# A nanobody against a Flavobacteriales RNA-binding protein

The target is an RNA-binding protein from Flavobacteriales, or possibly one domain of it. The site is mostly helical and mixes hydrophobic side chains with charged ones.

Target sequence: MSSKNEYTIKDLIQKMLKSYQIEDKVQETELRQSWEKLMGSMIDKHTVQLAIKNEKLYLKVDSPVLRQELSYGKSLIIEKVNDHYGKAVIKDVVLR

Starting nanobody: EVQLVESGGGLVQAGGSLRLSCVASGITSNLLFAAWYRQPPGNERDWVATILFGTTFYADSVKGRFTVSRDNAKNTLYLQMNSLEPEDTATYYCWDFLRNIWGQGTLVTVSS

Residues are numbered sequentially along each chain, without an antibody numbering scheme. All structures and outcomes here are computed, and none has been measured. Each step makes substitutions in the parent sequence, the best nanobody so far.

## Step 1: F53->W

F53 in CDR2 lies against the target's Y72, G73 and L76, and its backbone hydrogen-bonds to E69. How does a larger ring fare?

The substitution is predicted to be very harmful. No reliable bound arrangement emerges, so the cause is unclear, and the parent stays.

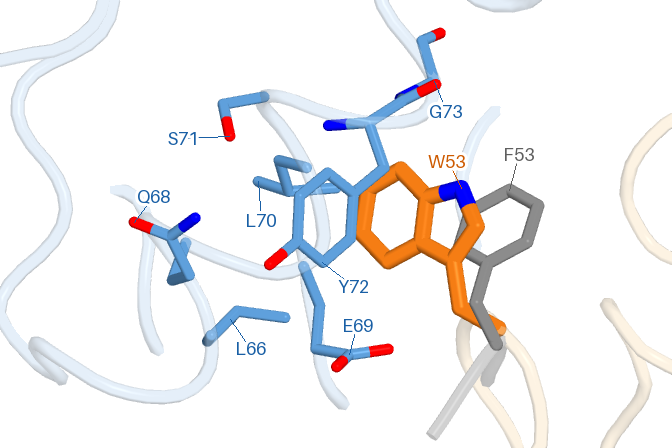
F53->W overlaid on the parent's pose near target E69, Y72 and G73, with the old side chain gray, the new one orange and target residues blue. Throughout, dashed lines are the polar contacts of just the one model drawn; the text goes by what most predictions agree on, which may be fewer bonds.

## Step 2: T50->F

T50 in CDR2 touches the target's M42. What happens when phenylalanine takes its place?

It is expected to reduce affinity sharply and is dropped. The complex can no longer be modelled with confidence, perhaps because the ring crowds M42.

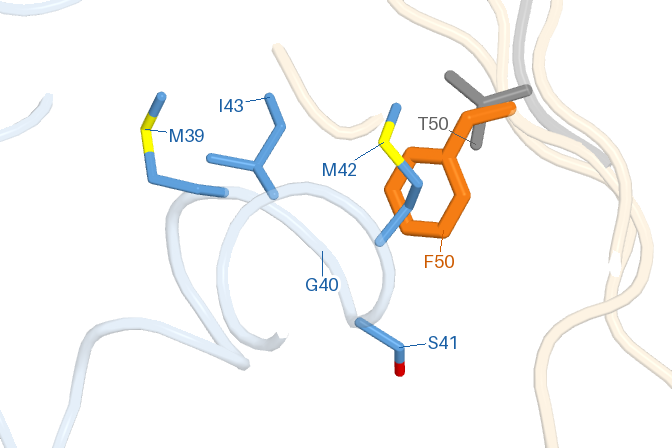
T50->F overlaid on the parent's pose near target S41, M42 and I43.

## Step 3: F97->L

F97 in CDR3 contacts the target's M39 and K80, with a backbone hydrogen bond to K80. Can leucine do the same job?

The change is predicted to be strongly harmful, so F97 remains. The binder has no dependable placement, and leucine's shape may suit this spot poorly.

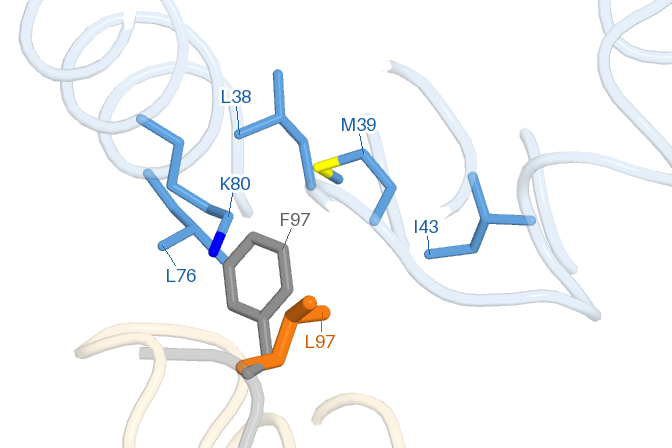
F97->L beside target M39, I43 and K80.

## Step 4: N100->F

N100 in CDR3 only grazes the target's K37 and K80. What does an aromatic side chain do here?

It is expected to reduce affinity greatly and is discarded. The binding mode becomes uncertain, possibly because a bulky ring with no hydrogen-bonding group sits badly between the lysines.

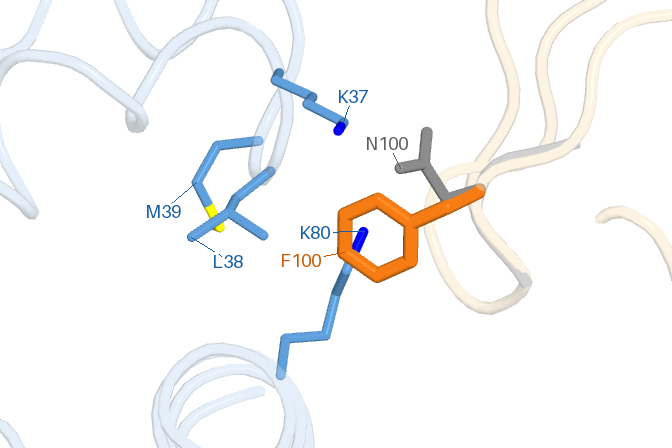
N100->F overlaid on the parent's pose near target K37 and K80.

## Step 5: F33->I + W95->T

F33 in CDR1 touches the target's I43, while W95 in CDR3 covers M39 and G40. What follows from shrinking both?

The pair is predicted to be very harmful and is rejected. No trustworthy complex forms. Lost hydrophobic surface is a plausible cause, but this step cannot separate the two substitutions.

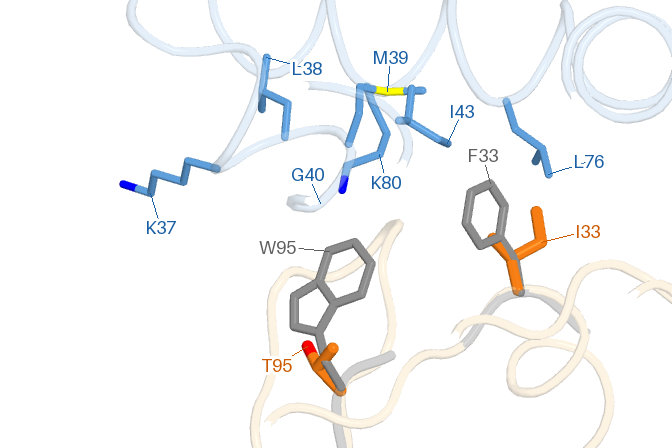
F33->I + W95->T overlaid on the parent's pose near target M39, G40 and I43.

## Step 6: N100->T

N100 still makes only glancing contact with the target's K37 and K80. How does threonine compare?

This substitution is expected to enhance affinity and joins the parent sequence. T100 rests against K37 and hydrogen-bonds to K80, although the binder's F33 loses contact with I43. A compact, hydroxyl-bearing side chain probably suits the lysines, which have both hydrocarbon stems and charged tips.

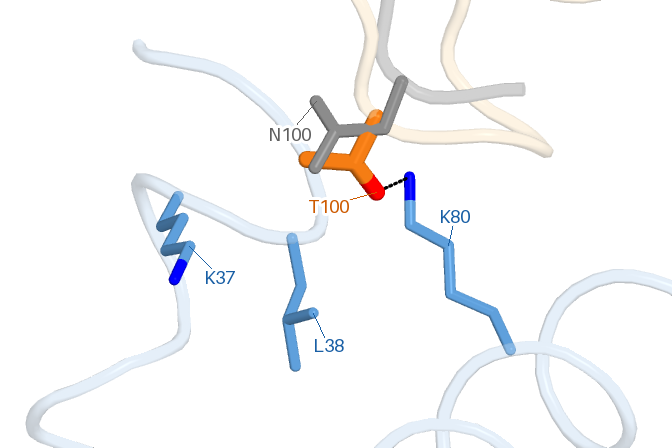
N100->T beside target K37, L38 and K80.

## Step 7: L52->I + L98->I

L52 in CDR2 leans on the target's E69, and L98 in CDR3 brushes L76, E79 and K80. Does swapping both for their isomer matter?

Together they are predicted to be highly harmful, and neither is kept. I52 still meets E69, I98 contacts L76, and F33 regains I43, but the binder shifts. The backbones of F53 and G54 lose their hydrogen bonds to E69, and framework Y37 loses one to the target's S41. These losses may explain the result, though either substitution could be responsible.

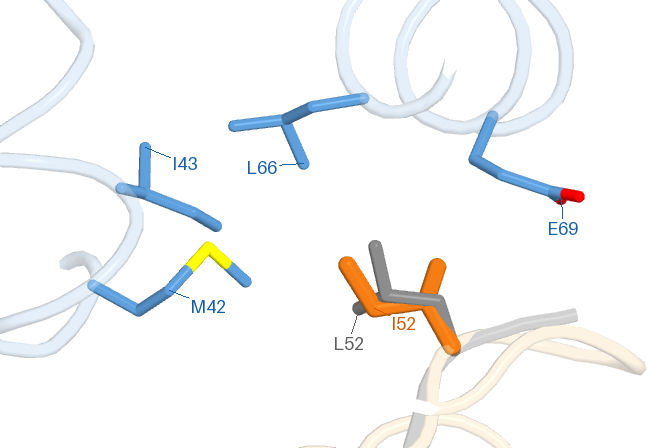
L52->I beside target M42, L66 and E69.

## Step 8: F97->Y

In the current parent, F97 touches the target's M39, L76 and K80. What does an added hydroxyl do?

A large predicted drop in affinity leaves the parent unchanged. Y97 keeps M39 and the backbone bond to K80, but trades packing against L76 and K80 for I43. The binder's L98 gains L76, while T100 loses K37. The hydroxyl may be unwelcome in this largely hydrophobic spot.

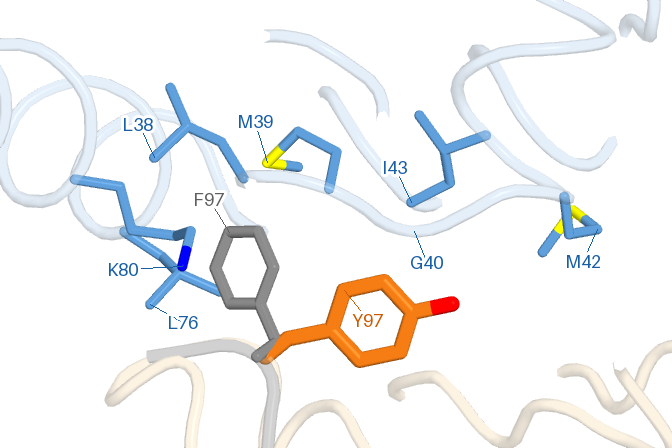
F97->Y among target M39, I43, L76 and K80.

## Step 9: G54->H

G54 in CDR2 hydrogen-bonds to the target's E69 through its backbone. What comes of giving it a side chain?

Histidine is predicted to be helpful and is carried forward. H54 retains the backbone bond, adds another hydrogen bond to E69, and lies against E69 and Y72. Its polar ring likely complements both the carboxylate and the tyrosine.

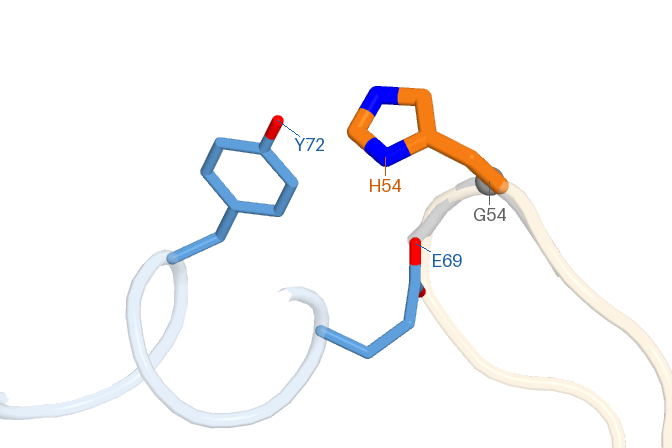
G54->H beside target E69 and Y72.

## Step 10: L98->M

L98 just reaches the target's L76 and K80. Does flexible methionine change anything?

It is predicted to be harmless but no better, so L98 stays. M98 makes firmer contact with L76, which apparently adds little.

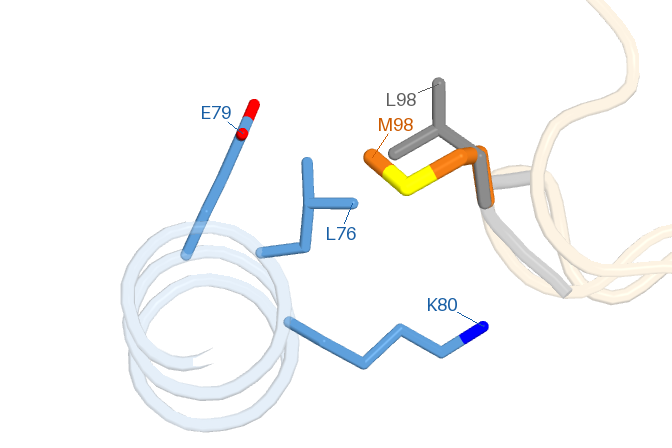
L98->M near target L76, E79 and K80.

## Step 11: N30->S

N30 in CDR1 has no consistent contact with the target. What is the effect of serine?

Predicted affinity is about the same, and the parent is retained. S30 also makes no lasting contact, which probably explains the indifference.

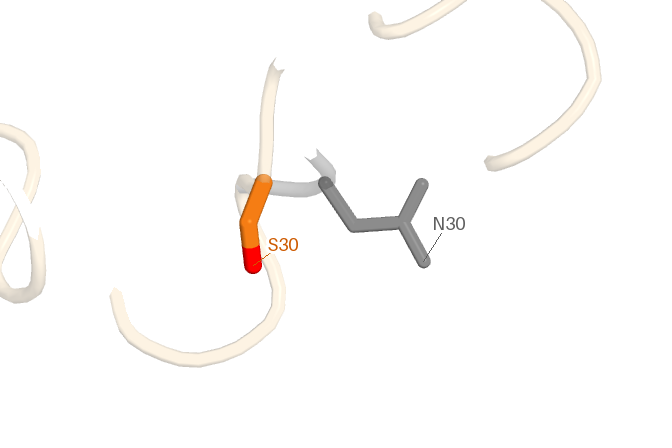
N30->S, with no target residue close enough to draw.

## Step 12: L32->I + F57->I

L32 in CDR1 skims the target's L76, and F57 in CDR2 spans M42, V65 and L66. How do two isoleucines fare?

The combination is predicted to be harmless, without a gain, and is not adopted. I32 has no stable contact, and I57 keeps M42 and L66 but not V65. The binder's T55 loses V65 and a hydrogen bond to E69, and Y37 loses packing against S41. Meanwhile F33 gains I43, and F53 gains E69 and L76, so the changes may cancel.

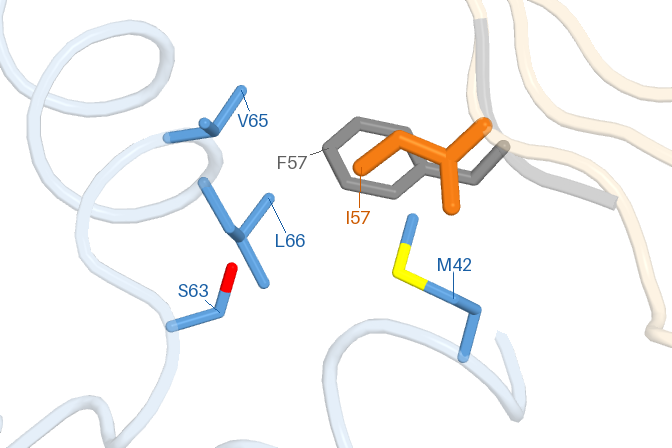
F57->I beside target M42, V65 and L66.

## Step 13: L52->Y

L52 sits against the target's E69. How does tyrosine behave there?

It is expected to reduce affinity severely, so leucine stays. No convincing complex is found. The ring may crowd the neighboring CDR2 hydrogen bonds to E69.

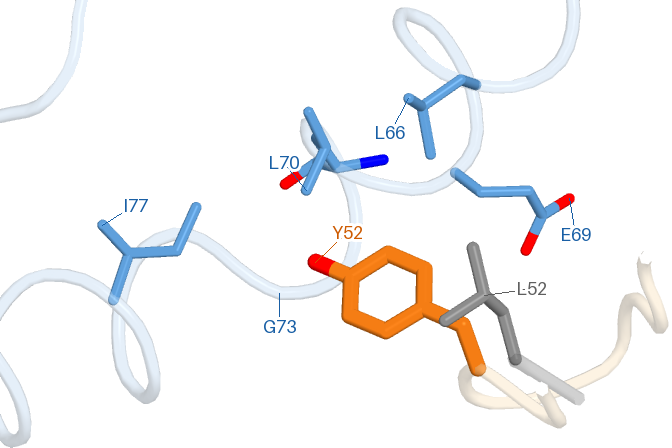
L52->Y near target L66, E69 and G73.

## Step 14: F33->L + F53->W

F33 now lacks a regular target contact, while F53 touches the target's Y72 and G73 and bonds to E69 through its backbone. What do the two substitutions do together?

They are expected to enhance affinity, and both enter the parent sequence. W53 keeps the backbone bond and spreads across E69, Y72, G73 and L76, while L33 grazes L76. H54 gives up its extra hydrogen bond and its packing with E69.

Wider coverage by tryptophan may contribute, yet F53->W alone was very harmful in the step 1 prediction. The difference could come from L33, H54 or T100, so neither new substitution gets sole credit.

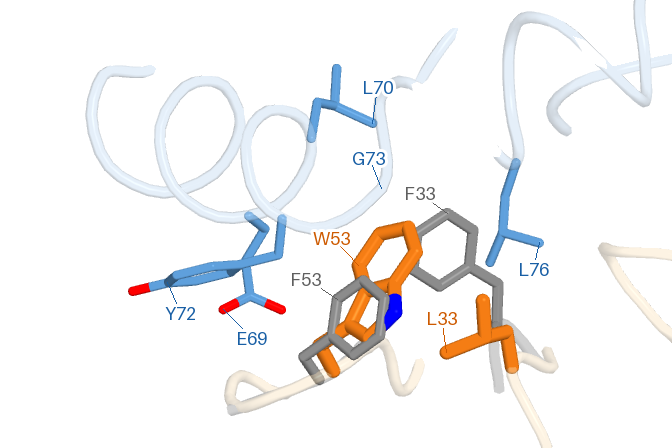
F33->L + F53->W near target E69, Y72, G73 and L76.

## Step 15: F97->I

F97 contacts the target's M39 and K80, with its backbone bond to K80. What does isoleucine make of this position?

The swap is predicted to be harmless, with no advantage, and F97 is kept. I97 preserves M39 and the backbone bond but loses packing against K80. An aromatic ring thus seems dispensable in this parent. The contrast with leucine could reflect shape or the intervening substitutions.

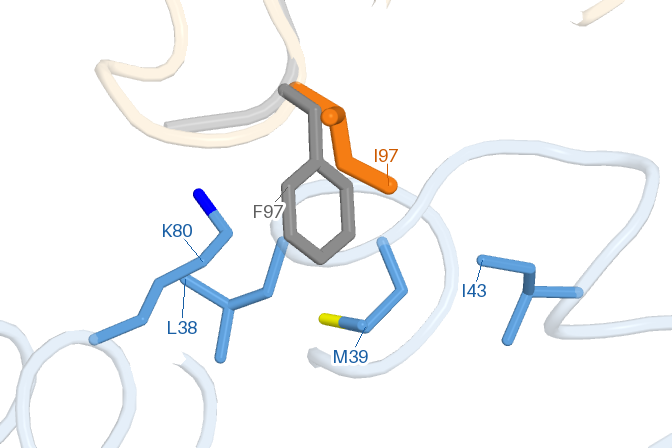
F97->I beside target M39, I43 and K80.

## Step 16: L33->I

L33 makes only slight contact with the target's L76. Does moving its branch point matter?

Expected affinity is essentially unchanged, so L33 remains. I33 has no persistent contact, and H54 recovers its extra bond to E69. This tolerance hints that W95->T drove the loss in step 5, though that parent was different.

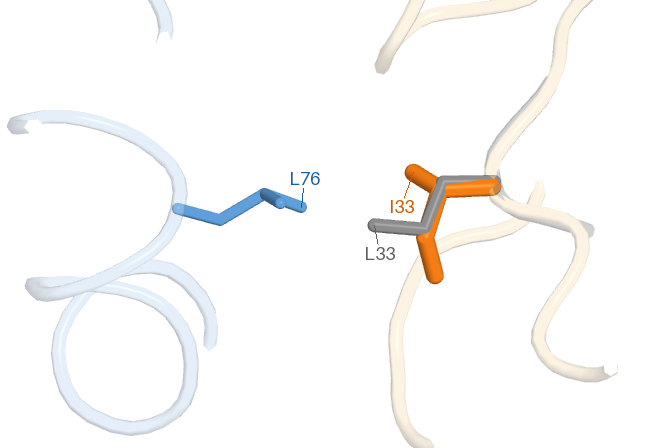
L33->I near target L76.

## The resulting design

The best design comes from step 14 and carries F33->L + F53->W + G54->H + N100->T. Its interface is modelled with confidence, and it is predicted to bind far better than the start.

Final sequence: EVQLVESGGGLVQAGGSLRLSCVASGITSNLLLAAWYRQPPGNERDWVATILWHTTFYADSVKGRFTVSRDNAKNTLYLQMNSLEPEDTATYYCWDFLRTIWGQGTLVTVSS

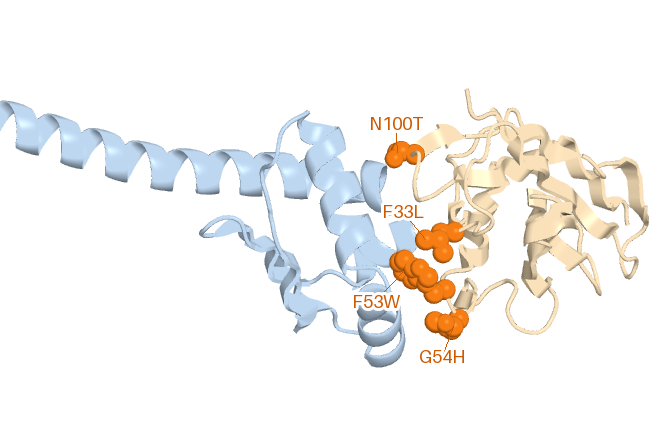
The final complex, with the target pale blue, the binder pale orange and side chains that differ from the start as orange spheres.

## What this target wants

The predictions favor a CDR2 that surrounds the target's E69, with hydrogen bonds from binder positions 53, 54 and 55 and leucine at 52. Histidine at 54 and, in this background, tryptophan at 53 add ring contacts with the target's Y72.

Hydrophobic side chains cover the target's methionines: W47 and F57 join the small T50 at M42, while W95 and phenylalanine or isoleucine at 97 meet M39. Hydrogen bonds run from Y37 to the target's S41, and from the backbone of 97 and a small polar T100 to K80.

The predictions disfavor phenylalanine at 50 or 100, tyrosine at 52 or 97, and leucine at 97 in the starting background. Shrinking 33 and 95 together, or placing isoleucine at both 52 and 98, also fares badly. Positions 30, 33 and 98 each tolerate a conservative swap.